Editing a minibinder against a VOC domain-containing protein

Target, a VOC domain-containing protein: MRAGAVMRESLCGGPPRSARPAPPSEAVPPGACPIPSRPPRRGGPTVDRMSARFDAIGMVVSDMAASVAFYRRLGFAFPEGAETQGHVEAGLPGGLRFMMDTEEVVRSFHTEWRPPAGEGRTSLALRCDSPADVDALFGEMTAAGSRFELKPFDAVWGQRYAVLLDPDGNGVDLFAPLPAAE

Starting minibinder: NNEDRSMDDVQELLDEIADHFEREGHPAGLAAFRREAADPAFRQAVLDNLREPGELGRELIYKNLIAKYGEVR

Modelled complex:
């Protein structure tokens, strides 16, 4: 399969932002491993001068039941009945939220909303506890029918790294640090 | 096609990364990157990674090595 030709940056059909004013997390470039992932406001006794705080990230989904099932397998906690809702949220560490809206909900206040054309410009990255866990989770996800862009491999930047595709073709990176070479 | 990657492609990518750190004025990152980039085993691993599916491999290598050596102090 020529996964790379079709699945280049197209792994990341990033969620439209029209329904969610929350700024995207661009701390790590799309397709890049987010290492180290640090709290943006923690670097010793730095100022608490930000007038806005990162609160949530959102995406628009074409099939809520499929997306809920996919993200639940990755460990996101959604309420019971989320599969049939127009808007759902999963809590994240630090009080942050991962939000999904159906296309119907978005169009209810952005009547001209359309899915983005071409490759997405954002992706999610999930840290696993170990390289073996990257492989195990990737295997669980693909056995459940998830598509992928990259099977797990040892990346030159020091990670066990894989790229899944969510039901809308957004890239979801799985990674873990490799042991340091001696 | 990724199967056509060669050491010339490796060198081109490594040069782009070094140029980035030079333009950003990041001498510690540049020095650390150049030490690793001189390792033949690392260069072979870059080639192997460039042969992963699609153009995603090249872009991922670029972005992740920039991030890795951008954090060097």
């Amino acid at each position: 399969m020529r996964a790379g030709a079709v699945m280049r940056e197209s792994l990341c059909g990033g969620p439209p932002r029209s329904a969610r004013p929350a700024p995207p997390s661009e701390a790590v470039p799309p397709g890049a491993c987010p290492i180290p992932s640090r709290p943006p406001r923690r670097g010793g006794p730095t100022v608490d001068r930000m007038s806005a705080r990162f609160d949530a990230i959102g995406m628009v989904v074409s099939d809520m039941a499929a997306s809920v099932a996919f993200y639940r397998r990755l460990g996101f906690a959604f309420p019971e009945g989320a599969e049939t809702q127009g808007h759902v949220e999963a809590g994240l560490p630090g009080g942050l939220r991962f939000m999904m809206d159906t296309e119907e909900v978005v169009r209810s206040f952005h009547t001209e909303w359309r899915p983005p054309a071409g490759e997405g410009r954002t992706s999610l990255a999930l840290r696993c506890d170990s390289p073996a866990d990257v492989d195990a989770l990737f295997g669980e996800m693909t056995a459940a029918g998830s598509r992928f862009e990259l099977k797990p491999f040892d990346a030159v930047w020091g990670q066990r790294y894989a790229v899944l595709l969510d039901p809308d073709g957004n890239g979801v990176d799985l990674f873990a640090p490799l042991p340091a070479a001696e | 096609n990724n199967e056509d990657r060669s050491m010339d492609d490796v060198q081109e990518l490594l040069d782009e990364i070094a140029d980035h750190f030079e333009r950003e004025g990041h001498p510690a990152g540049l020095a650390a990157f150049r030490r690793e980039a001189a390792d033949p085993a690392f260069r072979q691993a870059v080639l192997d990674n460039l042969r992963e599916p699609g153009e995603l491999g090249r872009e991922l290598i670029y972005k992740n090595l920039i991030a890795k050596y951008g954090e060097v102090r």

Nothing here was measured experimentally; all structures and effects on binding are computational predictions.

Round 1. The binder edit N64F made the modelled interaction weaker than that of the starting design, which served as the reference. N64, in helix 4, had packed against W157 in a target loop. A phenyl ring can be a good partner for tryptophan, but this variant could not be placed on the target with confidence, so its contacts offered no explanation. The edit was dropped.

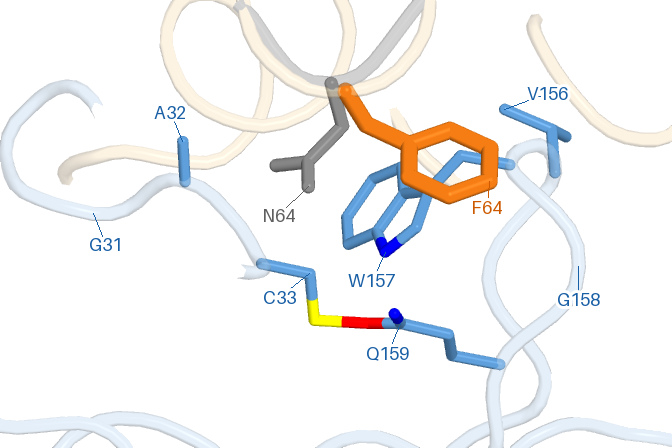
N64F overlaid on the earlier pose near target V156, W157 and Q159, with the old side chain gray, the new one orange and target residues blue. Each close-up shows one of several predicted models, with close polar atoms joined by dashes; only those that persist from model to model count as bonds in the text.

Round 2. With N49Q, in binder helix 3, the modelled interaction got stronger. N49 had packed against target F153 and V156 and hydrogen-bonded to the V156 backbone. Q49 kept these contacts, and also touched target A155 and hydrogen-bonded to the backbone of target D154. Glutamine carries the same amide on a longer arm, which probably let it reach more of this strand's backbone. The pose shifted, and binder F42 came into contact with target V156. This variant became the reference.

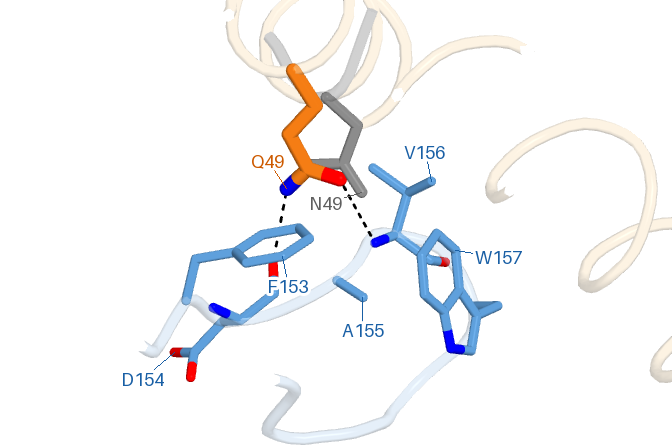
N49Q beside the target stretch from F153 to W157.

Round 3. N64F, now tried alongside Q49, left the modelled interaction much weaker. The reference had binder N64 resting on target W157, whereas the variant again had no reliable pose. The edit at position 49 had therefore not made phenylalanine acceptable here, and N64 stayed.

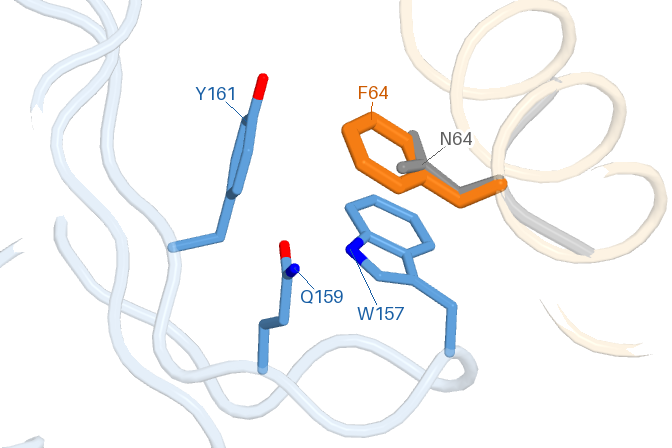
N64F overlaid on the earlier pose, with target W157, Q159 and Y161.

Round 4. L60D, in binder helix 4, weakened the modelled interaction sharply. L60 had lain against the aromatic side chains of target W157 and Y161, a natural setting for leucine. The variant's placement was too uncertain to show new contacts. A likely reason was that aspartate is shorter and charged, so it would cover the rings poorly and be costly to shield from water. L60 was retained.

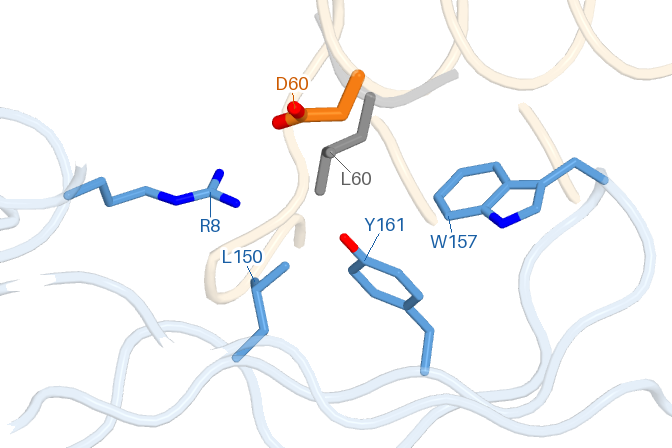
L60D overlaid on the earlier pose, with target L150, W157 and Y161.

Round 5. The edit L56D also produced a far weaker modelled interaction. Binder L56, in helix 4, had packed against E149 and L150 in a target loop. No trustworthy pose emerged for D56, so the cause could only be inferred: the edit removed a hydrophobic partner for L150 and would have brought a negative charge toward E149. The reference was unchanged.

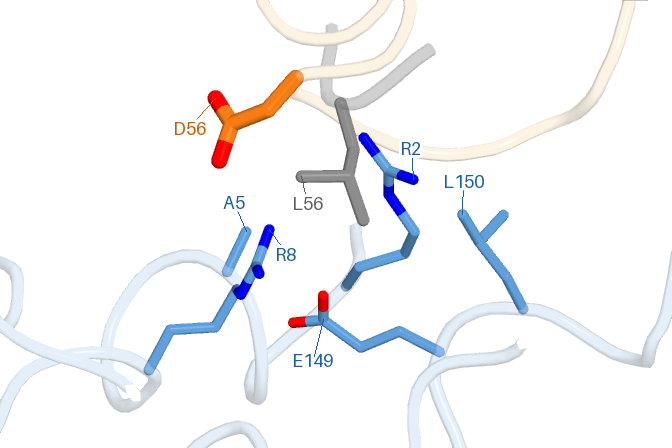
L56D overlaid on the earlier pose, with target R8, E149 and L150.

Round 6. After V46P, the modelled interaction was much weaker. V46, in binder helix 3, had made a nonpolar contact with target V156, and the variant could not be positioned reliably. Proline lacks the backbone NH needed for helical hydrogen bonding, so it may have distorted the helix that also presented F42 and Q49. The round could not separate such damage from the loss of the valine contact itself. V46 was kept.

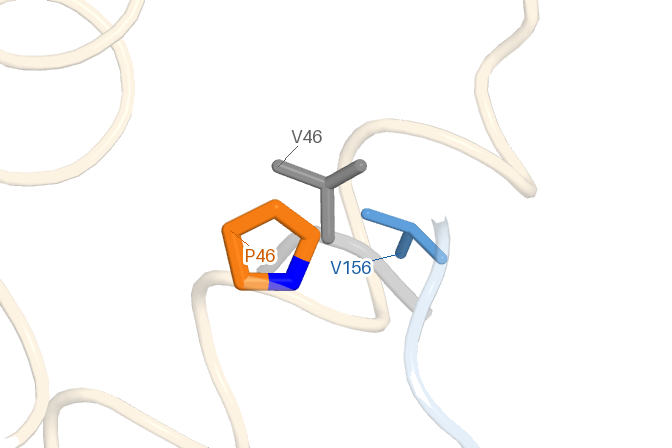
V46P next to target V156.

Round 7. L65M, in binder helix 4, gave a weaker modelled interaction. L65 had packed against target V156 and W157, and M65 touched the same residues in a shifted pose, so the contacts did not explain the decline. Both side chains are hydrophobic, but branched leucine may have fitted this loop better than the more flexible methionine. The edit was not carried forward.

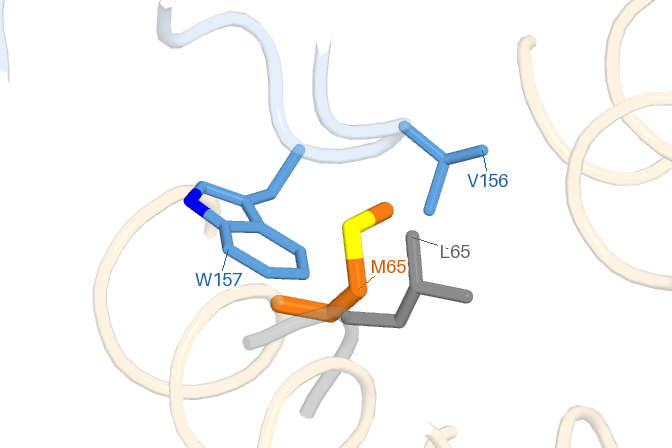
L65M with target V156 and W157.

Round 8. P53H, in binder helix 3, made the modelled interaction stronger. P53 had no consistent contact with the target. In the shifted pose, H53 packed against target L150 and F153, which binder L56 and Q49, respectively, had already touched in the reference. The imidazole ring seemed to have a suitable size and shape to join these neighbouring patches, although removing proline may also have affected the backbone. The design with Q49 and H53 became the reference.

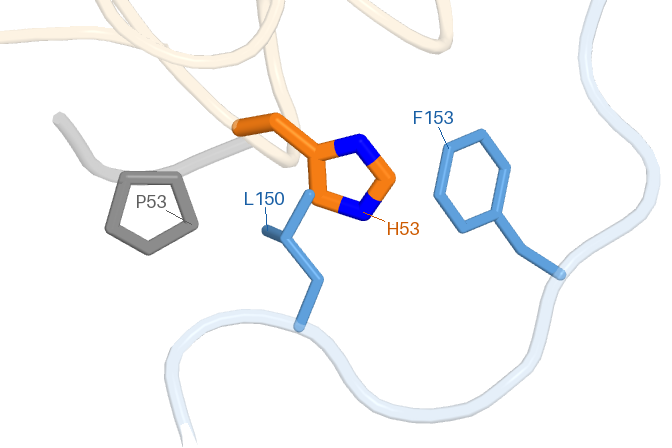
P53H with target L150 and F153, the old binder superimposed on the new pose.

Round 9. With N64Y, the modelled interaction got weaker. Binder N64 had touched target W157, and Y64 reached both W157 and Y161. The pose moved, however, and binder L60 lost its contact with target Y161 while binder Q49 lost its contact with target A155. The larger ring apparently gained its new partner at the expense of packing elsewhere, a reason to judge an edit across the whole interface. N64 remained.

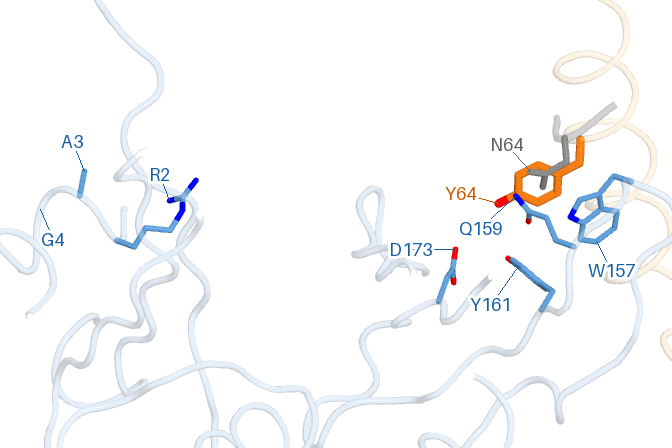
N64Y among target residues including W157, Q159 and Y161.

Round 10. L56D was repeated on the reference containing H53, and the modelled interaction again became far weaker. This time the variant had an interpretable, though shifted, pose. Where binder L56 had packed against target E149 and L150, D56 lost that packing and sat close to the like charge of E149. This supported the earlier inference of repulsion combined with lost hydrophobic contact. Leucine was kept.

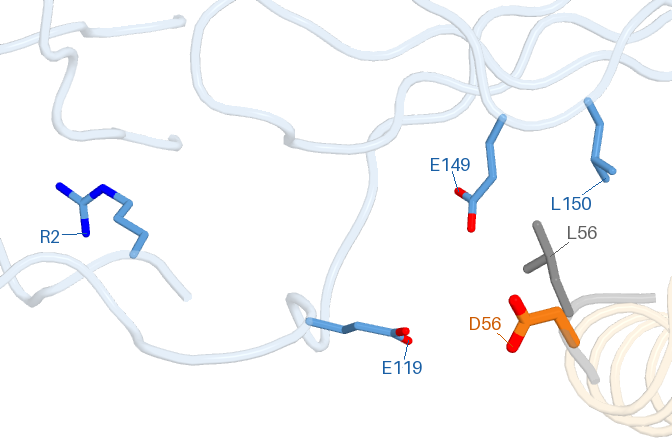
L56D with target R2, E119, E149 and L150.

Round 11. E59L, in binder helix 4, left the modelled interaction essentially unchanged. Neither glutamate nor leucine made lasting contact with the target, even though the adjacent binder L60 did. Consecutive helical residues point in different directions, so the added hydrophobic group presumably had nothing on the target to cover. The reference kept E59.

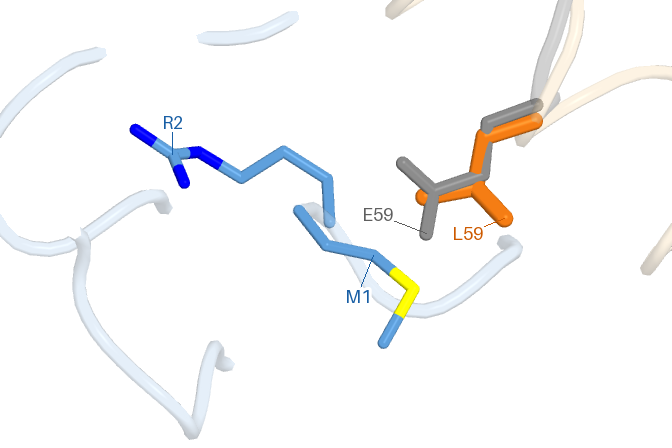
E59L with target M1 and R2.

Round 12. The edit N64E weakened the modelled interaction. Binder E64 packed against target W157 as N64 had, though the pose shifted, and the contacts gave no clear cause. Aromatic and acidic replacements had now both fallen short. Since all were larger than asparagine, a preference for a compact side chain was one possible reading. The edit was discarded.

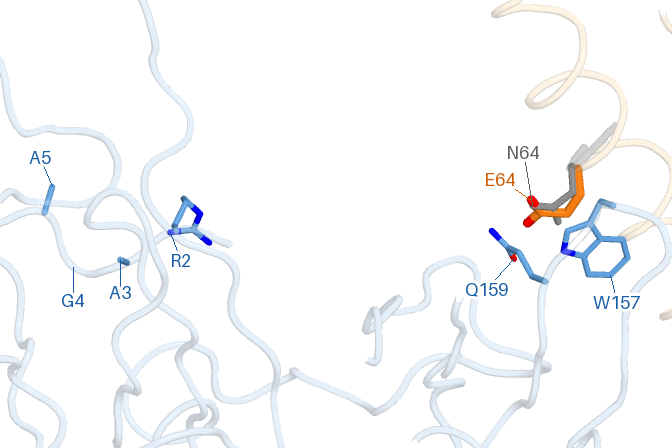
N64E with target R2, W157 and Q159 among the surrounding residues.

Round 13. H53W resulted in a much weaker modelled interaction. Binder H53 had packed against target L150 and F153, but W53, in a shifted pose, retained only L150. The indole was probably too bulky to sit where the imidazole had. Together with round 8, this suggested that the position rewarded a fit to both target residues, which neither proline nor tryptophan achieved. H53 stayed in the reference.

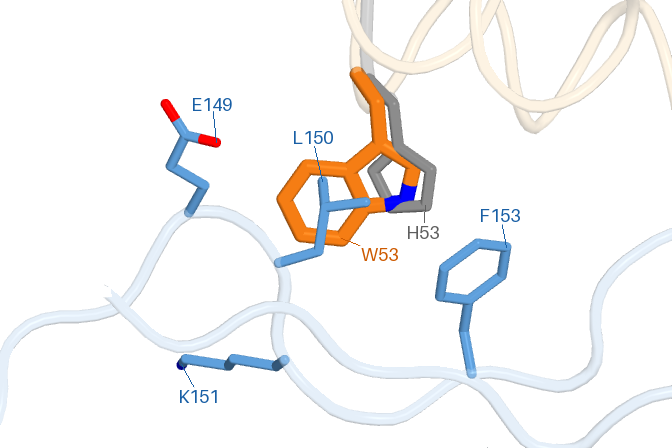
H53W with target E149, L150, K151 and F153.

Round 14. E71L made no appreciable difference to the modelled interaction. This position, in helix 4 near the binder's C terminus, had no persistent target contact with either side chain, although the pose moved. As at position 59, exchanging a charge for a hydrophobic group seemed to achieve little without a partner on the target. The edit was not adopted.

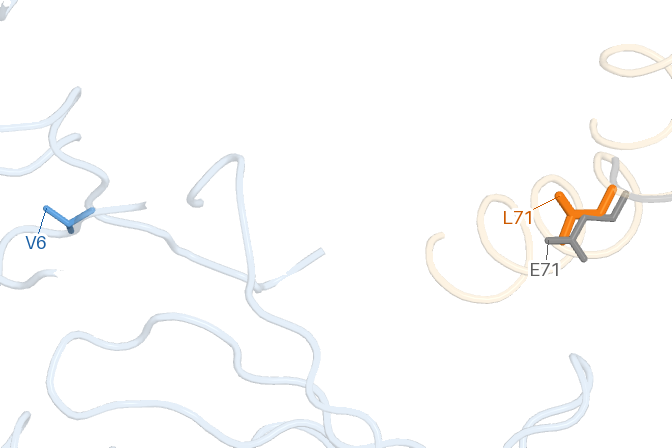
E71L with target V6.

Round 15. With F42W, in binder helix 3, the modelled interaction grew stronger. F42 had only grazed target V156 in the reference. The pose shifted, and W42 both packed against V156 and hydrogen-bonded to its backbone. Unlike phenylalanine, tryptophan has a ring NH that can donate to a backbone carbonyl, as well as a broader nonpolar face, and this combination probably suited the loop. The design with W42, Q49 and H53 became the reference.

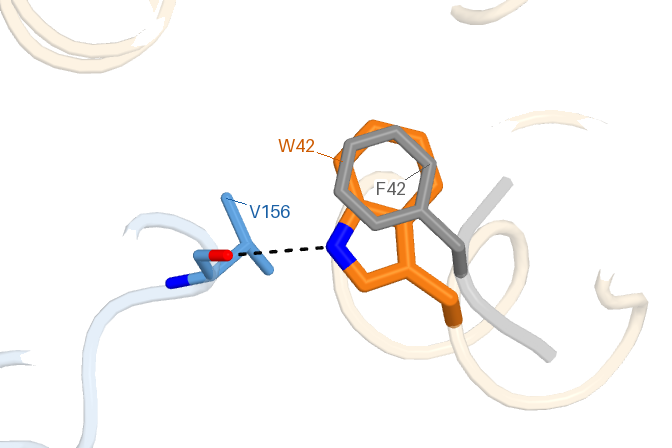
F42W beside target V156.

Round 16. After N1S, the modelled interaction was about as strong as before. The position lay in a loop at the binder's N terminus, where neither asparagine nor serine engaged the target consistently. The pose shifted, but a swap between small polar residues outside the interface offered little to gain or lose. N1 was retained.

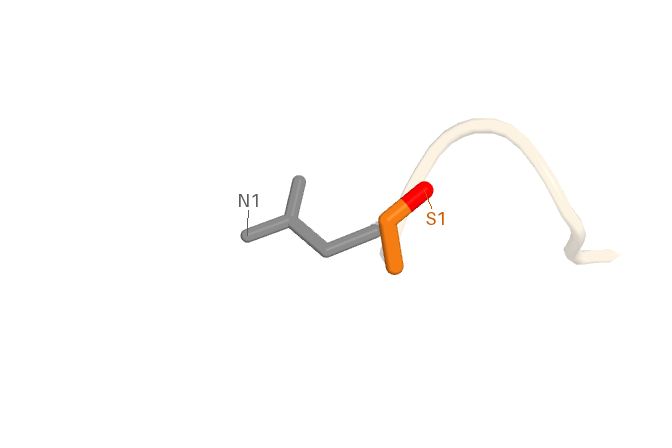
N1S, with the old binder superimposed on the new pose and no target residue near enough to draw.

Round 17. N64F, applied to the reference containing W42, made the modelled interaction weaker. Binder F64 packed against target W157, as N64 had. The pose shifted, binder Q49 lost its hydrogen bond to the target D154 backbone, and binder L60 lost contact with target Y161. The resemblance to N64Y suggested that a large ring here unsettled contacts in both helices. N64 was kept.

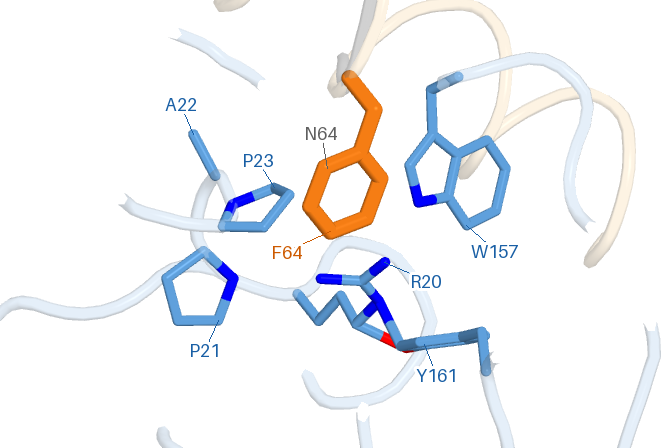
N64F with target W157, Y161 and R20 to P23, the old binder superimposed on the new pose.

The best design overall came from round 15 and carried N49Q, P53H and F42W. Its modelled interaction was far stronger than that of the starting design, and its interface was predicted with confidence.

Final minibinder: NNEDRSMDDVQELLDEIADHFEREGHPAGLAAFRREAADPAWRQAVLDQLREHGELGRELIYKNLIAKYGEVR

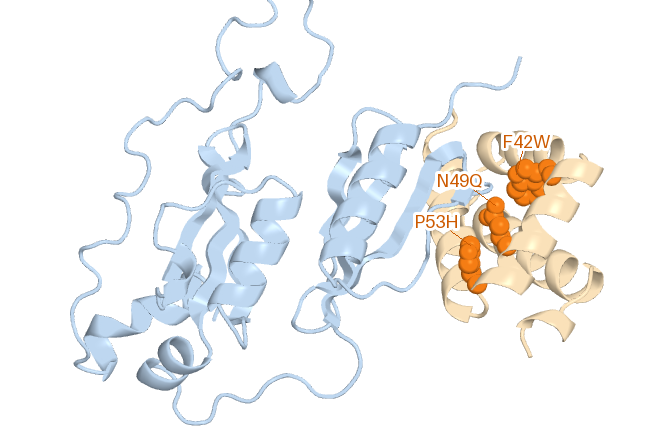
The whole final complex, with the target pale blue, the binder pale orange and the side chains that differ from the start as orange spheres.

On this target, the predictions favored a binder that covered the largely hydrophobic surface formed by L150, F153, V156, W157 and Y161 while hydrogen-bonding to the neighbouring backbone. In binder helix 3, that meant tryptophan at 42 to pack against target V156 and bond to its backbone, with valine at 46 also touching V156. Glutamine at 49 supplied an amide long enough to reach the target backbone at both D154 and V156, while packing against F153 and A155. The modest ring of histidine at 53 spanned target L150 and F153.

In binder helix 4, the predictions favored leucine at 56 against target E149 and L150, at 60 against W157 and Y161, and at 65 against W157. Binder I61, which was never edited, added aliphatic contact with target V156 and W157. At binder position 64, also beside W157, the small, neutral asparagine did better than every replacement tried.

The binder changes most strongly disfavored in the predictions were aspartate at 56 or 60, proline at 46 and tryptophan at 53. Phenylalanine, tyrosine or glutamate at 64 and methionine at 65 also weakened the modelled interaction, while the edits at the noncontacting positions 1, 59 and 71 brought no predicted benefit.